# Minibinder changes against an archaeal JAB1/MPN/MOV34 protein

The target is a JAB1/MPN/MOV34 metalloenzyme domain-containing protein from a Thermoprotei archaeon.

Target sequence: MRSSCTVSTVYSSIILKNIDIPSTLVLRRSTLDELKSIVEKEYPLEICGVLAGKIVDKRAFVEEYKILENILESSTRFWFDERKWMETVCEFKRKGLEYIGLFHSHPDGSVLPSLADRHRMMECPGEIWLILAYSPKKGFDICAWVISDYISSFSKVNLVIT

Starting binder: MAELTPQQEFRARFVTDPEFRRAVAAKLRERFADAPDLADEFFELFGVPPDDDDPDGAAILNSNPSELEDNFQIIYKFFVRLPAR

Folding the sequences together gives this model.
Amino acid sequence: MRSSCTVSTVYSSIILKNIDIPSTLVLRRSTLDELKSIVEKEYPLEICGVLAGKIVDKRAFVEEYKILENILESSTRFWFDERKWMETVCEFKRKGLEYIGLFHSHPDGSVLPSLADRHRMMECPGEIWLILAYSPKKGFDICAWVISDYISSFSKVNLVIT
Amino acid sequence: MAELTPQQEFRARFVTDPEFRRAVAAKLRERFADAPDLADEFFELFGVPPDDDDPDGAAILNSNPSELEDNFQIIYKFFVRLPAR
Repeated sequence: MRSSCTVSTVYSSIILKNIDIPSTLVLRRSTLDELKSIVEKEYPLEICGVLAGKIVDKRAFVEEYKILENILESSTRFWFDERKWMETVCEFKRKGLEYIGLFHSHPDGSVLPSLADRHRMMECPGEIWLILAYSPKKGFDICAWVISDYISSFSKVNLVIT
Repeated sequence: MAELTPQQEFRARFVTDPEFRRAVAAKLRERFADAPDLADEFFELFGVPPDDDDPDGAAILNSNPSELEDNFQIIYKFFVRLPAR
């Protein structure tokens, strides 16, 4: 009997490893200000996009973002063209940036993920979703979310502005 | 006897089943039929082997484990996000 335990151990440590869940999302003040301006300018249209940067010790430092076209004709849902998403992910990978997650705006002013958001979040545990809530009556608010497993609950991510 | 998560199951199949790797690649190429170089670039950047001669995934497992895990997360995300079916 060969030592399949050694190969099995490496296989288990790589293949069966649980998803690392970031605990913190770090945004520069300048990035936040840029996003606020875009959200206010595009209101009441939902905007969306991709966050990329570096993840160190479960802290996700946003270094770049890219706006993606919201392809849905709905004030309560968003989604993007997967081709454009893949192009963007490849662009960030070429720059040596790590994928952090998604952002989108909520023109109803709520930072809570919608039902449709939650369905998408359950597909990809560990992906951070940054919600930029704005309406003229409620003003601007921001919250980051993640699902840590394949159940329907979601958790806040600690948001740090630097 | 822990039940595998969908992502763990994807990783195991992707590493050990060349037919599954080809099916994933075919699905991506179909989605990007008018931009086949994009699918190729995606596979190249994220370390998807084009060759089906490695049924145990030895070439994949010999890669940098940290980058491999990050790459699988992206491959998995794209796989589950292909259009509503």

Every structure and every effect on binding here is a computer prediction, not a measurement.

## The binder's helices

Round 1 is Q8I + F78Y. Binder Q8, in helix 1, hydrogen-bonds to target N18 and the backbone of L16, while F78, in helix 4, rests against target W85 and M86. If both changes are made, the binder is predicted to bind far worse, so the starting design remains the parent. I8 touches target I15, D149 and Y150 but cannot make glutamine's side-chain hydrogen bonds. Y78 keeps its partners, though its hydroxyl may suit them poorly.

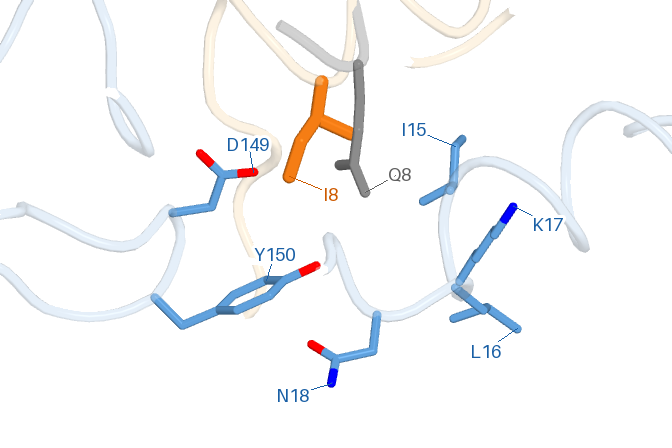
Q8I near target I15, L16, N18 and Y150, with the old side chain gray, the new one orange and target residues blue. The close-ups each come from a single predicted structure, whose polar contacts are dashed; the text counts only contacts that most of the models share.

Round 2 is E41W + F46W, in helix 3. E41 forms a salt bridge with target R94, and F46 lies against target V89, C90 and K93. The pair renders the modelled binder less sticky. W41 touches R94 without pairing with its charge, and W46 has no stable partner, so the added bulk seems to cost both a bridge and a fit.

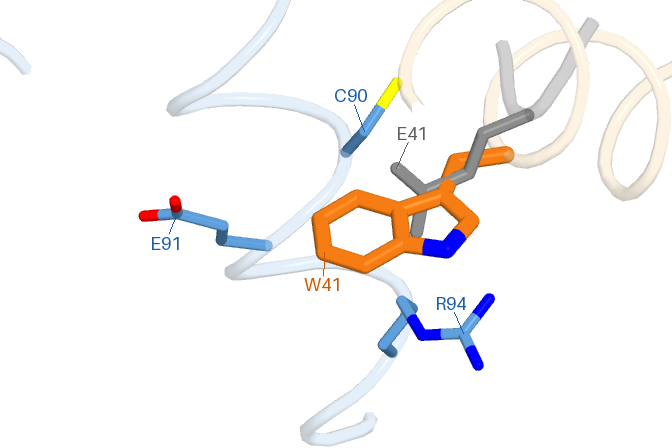
E41W beside target C90, E91 and R94.

Round 3 is F42H + R81W. F42, in helix 3, covers target M86 and C90; R81, in helix 4, touches target W79 and bridges to E127. This variant is likely a much looser binder than the parent. Its placement is too uncertain to read contacts from, but a more polar ring at 42 and the lost charge at 81 are both plausible causes.

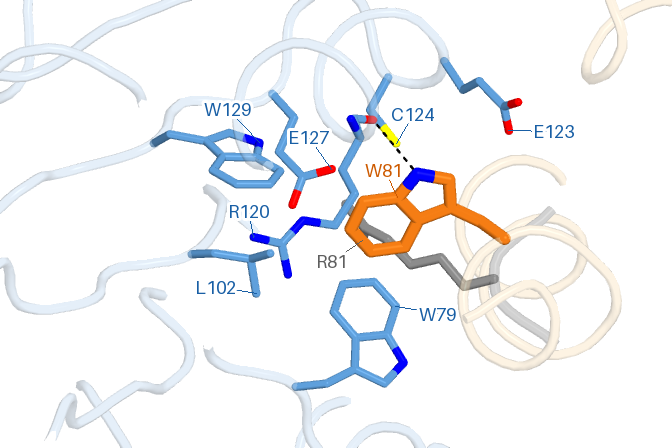
R81W among target W79, R120, E123, C124 and E127.

Round 4 is V15A + I74F. Binder V15, in helix 1, meets target I15, and I74, in helix 4, meets target Y99. With the parent as baseline, predicted affinity falls sharply. No reliable complex emerges; alanine may leave a gap, or the rigid ring may crowd its site.

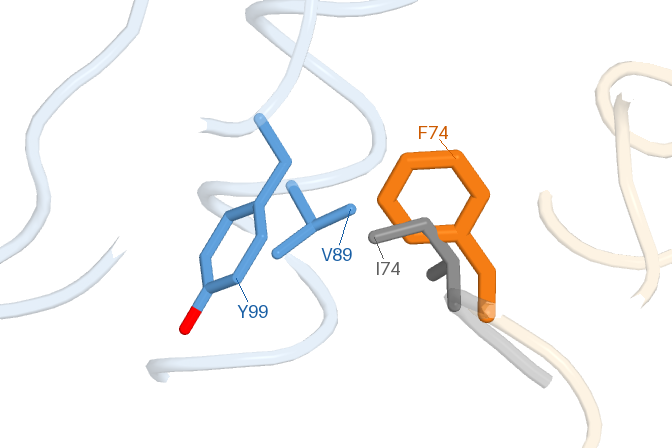
I74F beside target V89 and Y99.

Round 5 is F32A + L45P. F32, in helix 2, lies across target E82, R83 and M86, and L45, in helix 3, across target C90, K93 and R94. Here, computed binding suffers badly. A32 only grazes the target and P45 has no lasting contact. Both give up nonpolar surface, and proline probably distorts the helix too.

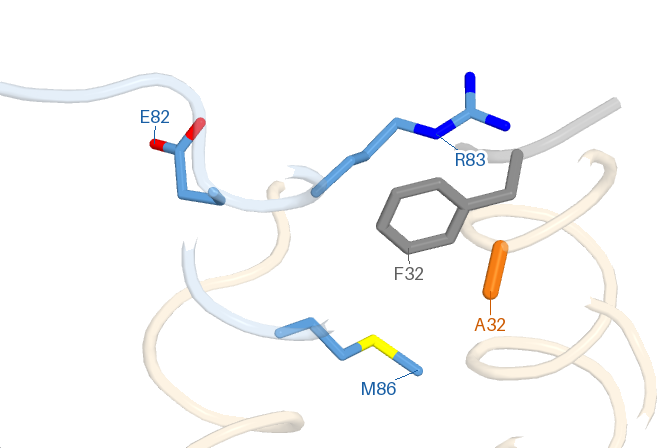
F32A beside target E82, R83 and M86.

Round 6 is V15E + N71L. V15 touches target I15, and N71, in helix 4, hydrogen-bonds to target K93. Bearing these changes, the binder is expected to bind much less strongly. The model cannot place it with confidence. Putting a charge against isoleucine and removing a hydrogen bond could each be responsible.

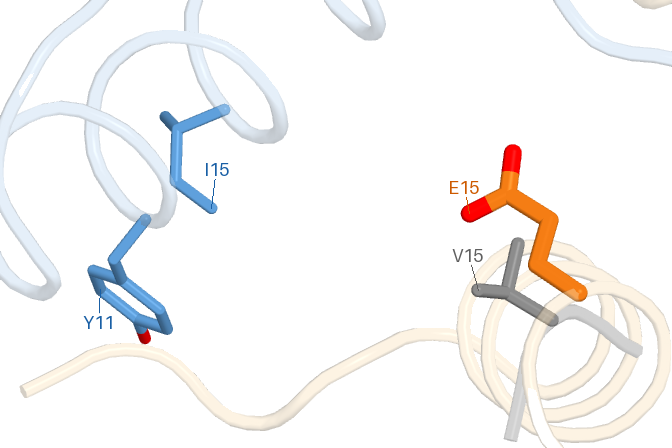
V15E near target Y11 and I15.

## Position 45 and the stretch after helix 3

Round 7 is L45E alone, replacing the leucine that spans target C90, K93 and R94. If it is made, the binder is predicted to bind worse. E45 touches only R94, with no salt bridge. Despite their positive tips, lysine and arginine have long hydrocarbon stems, and leucine probably suits those stems and C90 better.

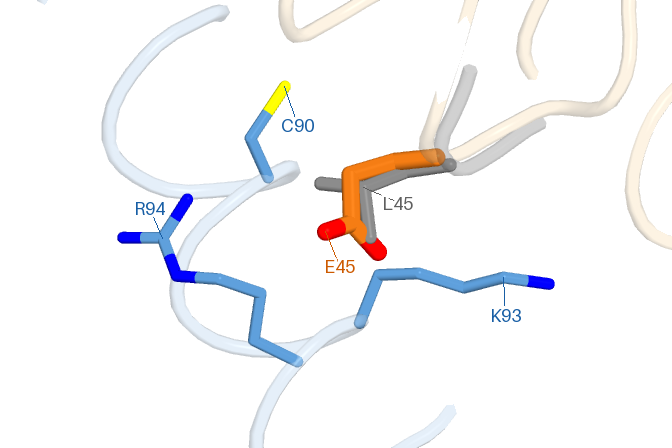
L45E beside target C90, K93 and R94.

Round 8 is A58L + D70S. Loop residue A58 has no regular partner, and D70, in helix 4, sits near the like charge of target E98. The pair renders the modelled binder stickier, and it becomes the parent. Neither new residue holds a stable contact. Relief of the repulsion with E98 is a reasonable explanation, though the leucine's share is unknown.

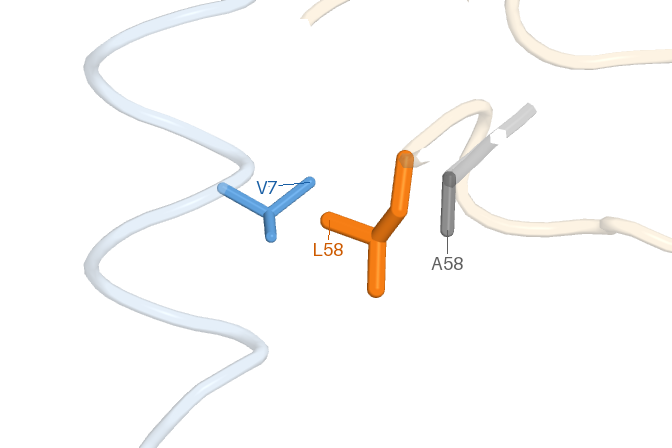
A58L near target V7.

Round 9 applies L45E to the new parent, where L45 still spans target C90, K93 and R94. The variant is likely far looser than its parent. E45 reaches only K93, binder L38 leaves target R83 and M86, and binder R31 loses its bridge to target E82. Losing the leucine appears to unsettle neighbouring contacts as well.

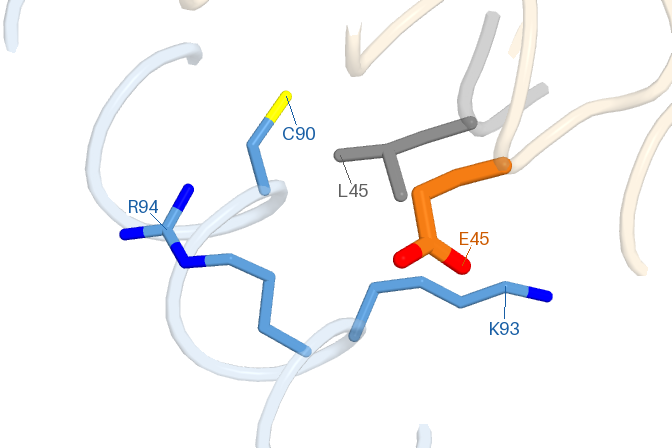
L45E on the new parent, with target C90, K93 and R94.

## Helix 4 and its neighbours

Round 10 is L58P + K77A. L58 has no stable partner, while K77, in helix 4, touches target Y99, C124 and E127. Predicted affinity stays about at baseline, and the parent is kept. P58 brushes target Y11, A77 meets target W85 and C124, and binder Q73 gains a hydrogen bond to the backbone of target P125. These contacts may offset what the lysine provided.

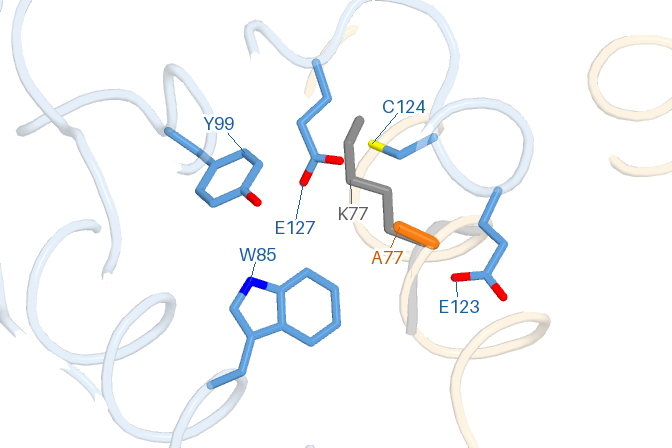
K77A among target W85, Y99, C124 and E127.

Round 11 is R31E + K77E. R31, in helix 2, bridges to target E82 near R83, and K77 touches target Y99, C124 and E127. With these charge reversals, computed binding suffers. E31 loses touch with the target, and E77 keeps C124 but sits near the negative E127. The broken bridge and the new repulsion may both count.

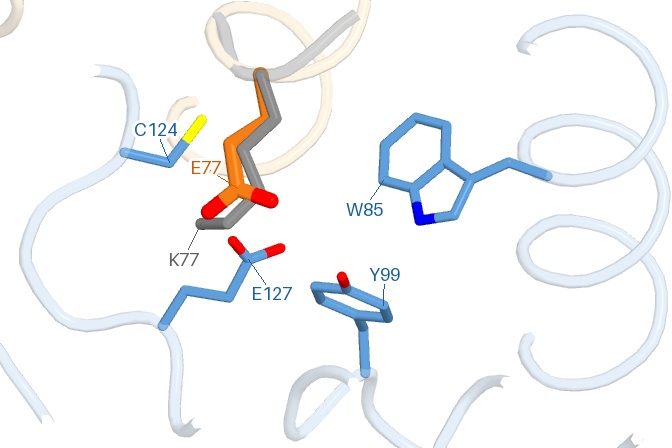
K77E among target W85, Y99, C124 and E127.

Round 12 is F42M + F78N. F42 contacts target M86 and C90, and F78 contacts target W85 and M86. Bearing both, the binder is expected to bind less strongly. M42 retains only M86, and N78 hardly reaches its partners. The patch around M86 probably benefits from broad nonpolar rings.

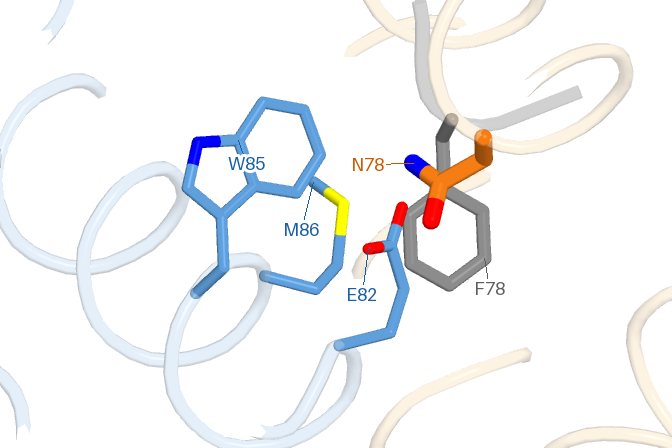
F78N beside target E82, W85 and M86.

Round 13 is I74M alone, where isoleucine now touches target V89 and Y99. If it is made, the binder is predicted to bind better, and this design becomes the parent. M74 keeps both partners, while binder F78 gains target V89 and binder L28 gains target M86. The flexible, unbranched methionine may let the surrounding nonpolar surfaces settle closer.

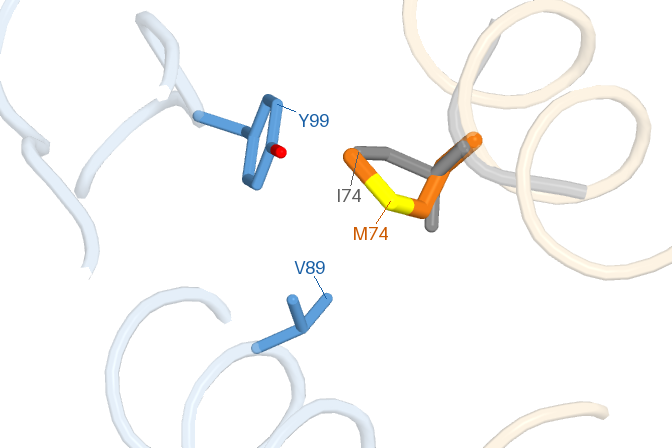
I74M beside target V89 and Y99.

Round 14 is F78W + R85W. F78 contacts target W85, M86 and V89; binder R85, the last residue, has no regular partner. The pair renders the modelled binder less sticky. W78 retains only M86, and the terminal tryptophan finds nothing to hold. The larger ring at 78 may fit less well than phenylalanine.

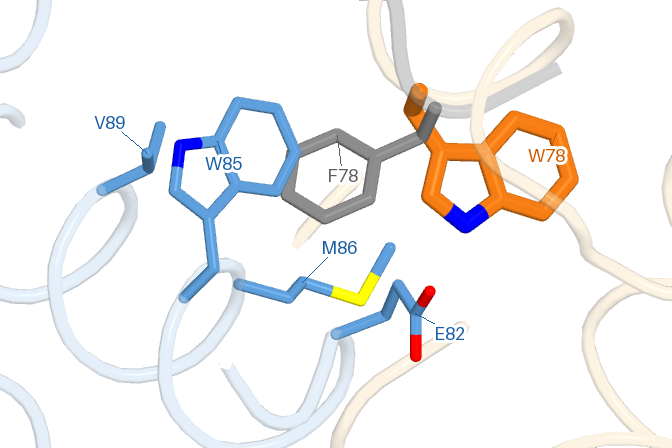
F78W among target E82, W85, M86 and V89.

Round 15 is L45F + F78H. L45 spans target C90, K93 and R94, and F78 meets target W85, M86 and V89. The variant is likely much looser than the parent. Both new residues keep the same partners, so their contacts do not explain the drop. Histidine's polarity may matter, as may the hydrogen bonds lost from binder R11 to the backbone of target I15 and from binder N71 to target K93.

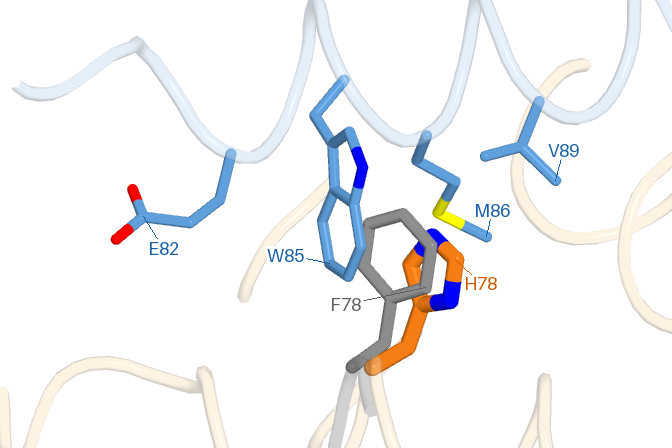
F78H among target E82, W85, M86 and V89.

## The loops and the surface around target K93

Round 16 is L82V alone. Binder L82, just past helix 4, leans on target E82. With the parent as baseline, the change lowers predicted affinity. V82 only skims target E82 and W85, and binder R81 loses a hydrogen bond to the backbone of target R120. Valine is probably too short for this edge.

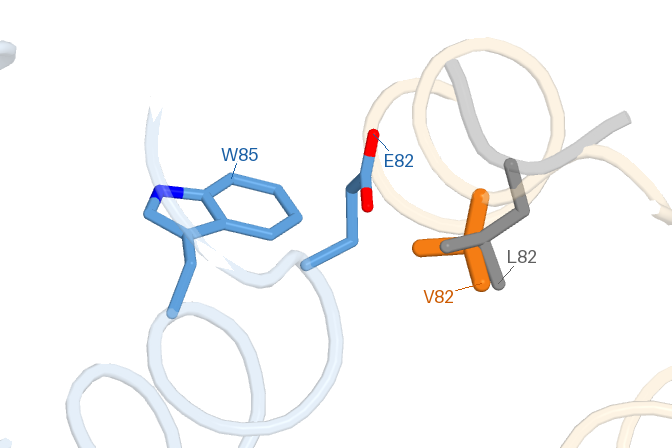
L82V near target E82 and W85.

Round 17 is I60H + N62S, at loop positions with no consistent target contact. Here, computed binding improves, and the design becomes the parent. Neither new residue engages the target, but binder V15, E41 and L68 gain contacts with target I15, C90 and Y11, respectively. The effect seems indirect, perhaps through loop shape, and cannot be assigned to either change.

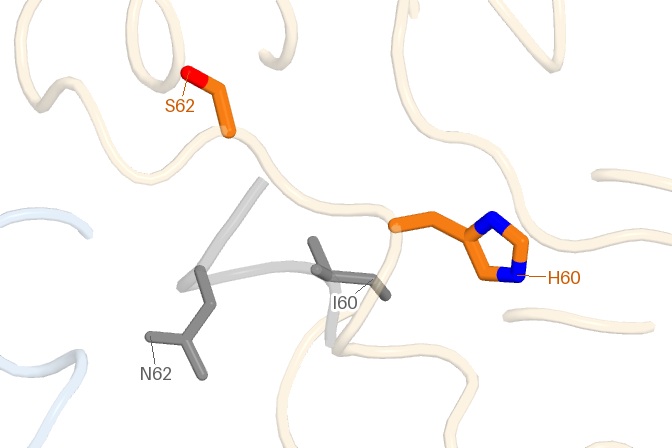
I60H + N62S, with the old binder laid onto the new pose and no target residue close enough to draw.

Round 18 is L45E + N71D. L45 spans target C90, K93 and R94, and N71 hydrogen-bonds to K93. Bearing both, the binder is expected to bind far less strongly, and the parent stays. D71 forms a salt bridge with K93, and E45 touches K93 and R94 but not C90. Binder L38 also leaves target M86. The new charge pair apparently cannot repay the lost nonpolar packing.

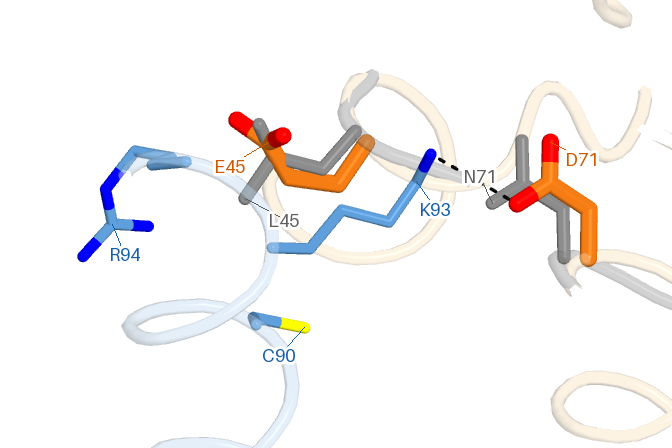
L45E + N71D beside target C90, K93 and R94.

## What the target wants

The best design comes from round 17 and carries A58L + I60H + N62S + D70S + I74M. It is predicted to bind far better than the start, with a confidently modelled interface.

Final binder: MAELTPQQEFRARFVTDPEFRRAVAAKLRERFADAPDLADEFFELFGVPPDDDDPDGLAHLSSNPSELESNFQMIYKFFVRLPAR

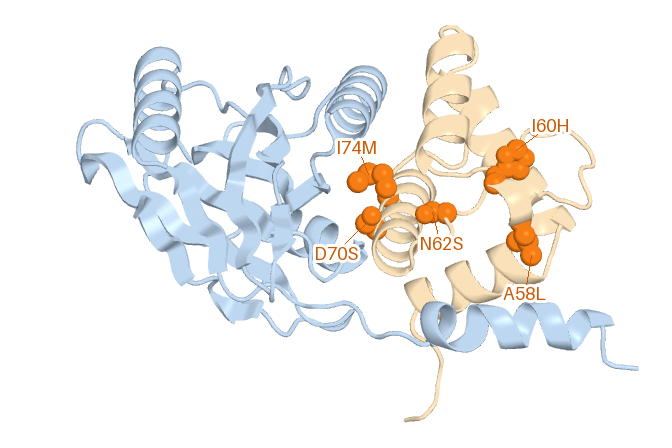
The final complex, with the target pale blue, the binder pale orange and the side chains that differ from the start as orange spheres.

The predictions favor nonpolar cover over the target's W85 to R94 stretch and Y99. Single changes give the clearest evidence: leucine over glutamate at binder position 45, methionine over isoleucine at 74, and leucine over valine at 82. Paired changes support keeping phenylalanine at 32, 42, 46 and 78, and valine at 15 against target Y11 and I15.

Around this core, they favor hydrogen-bonding side chains at binder Q8 and N71, and the salt bridges from binder R31, E41 and R81 to target E82, R94 and E127, respectively, though none is tested alone. Serine at 70 and the revised loop also come from paired changes.

The predictions disfavor acids near target E98 or E127, as well as glutamate or proline at binder 45. Every variant that swaps binder F78 for a polar or larger residue also fares worse. An opposite charge nearby is not, in these models, reason enough to give up a well-fitted nonpolar side chain.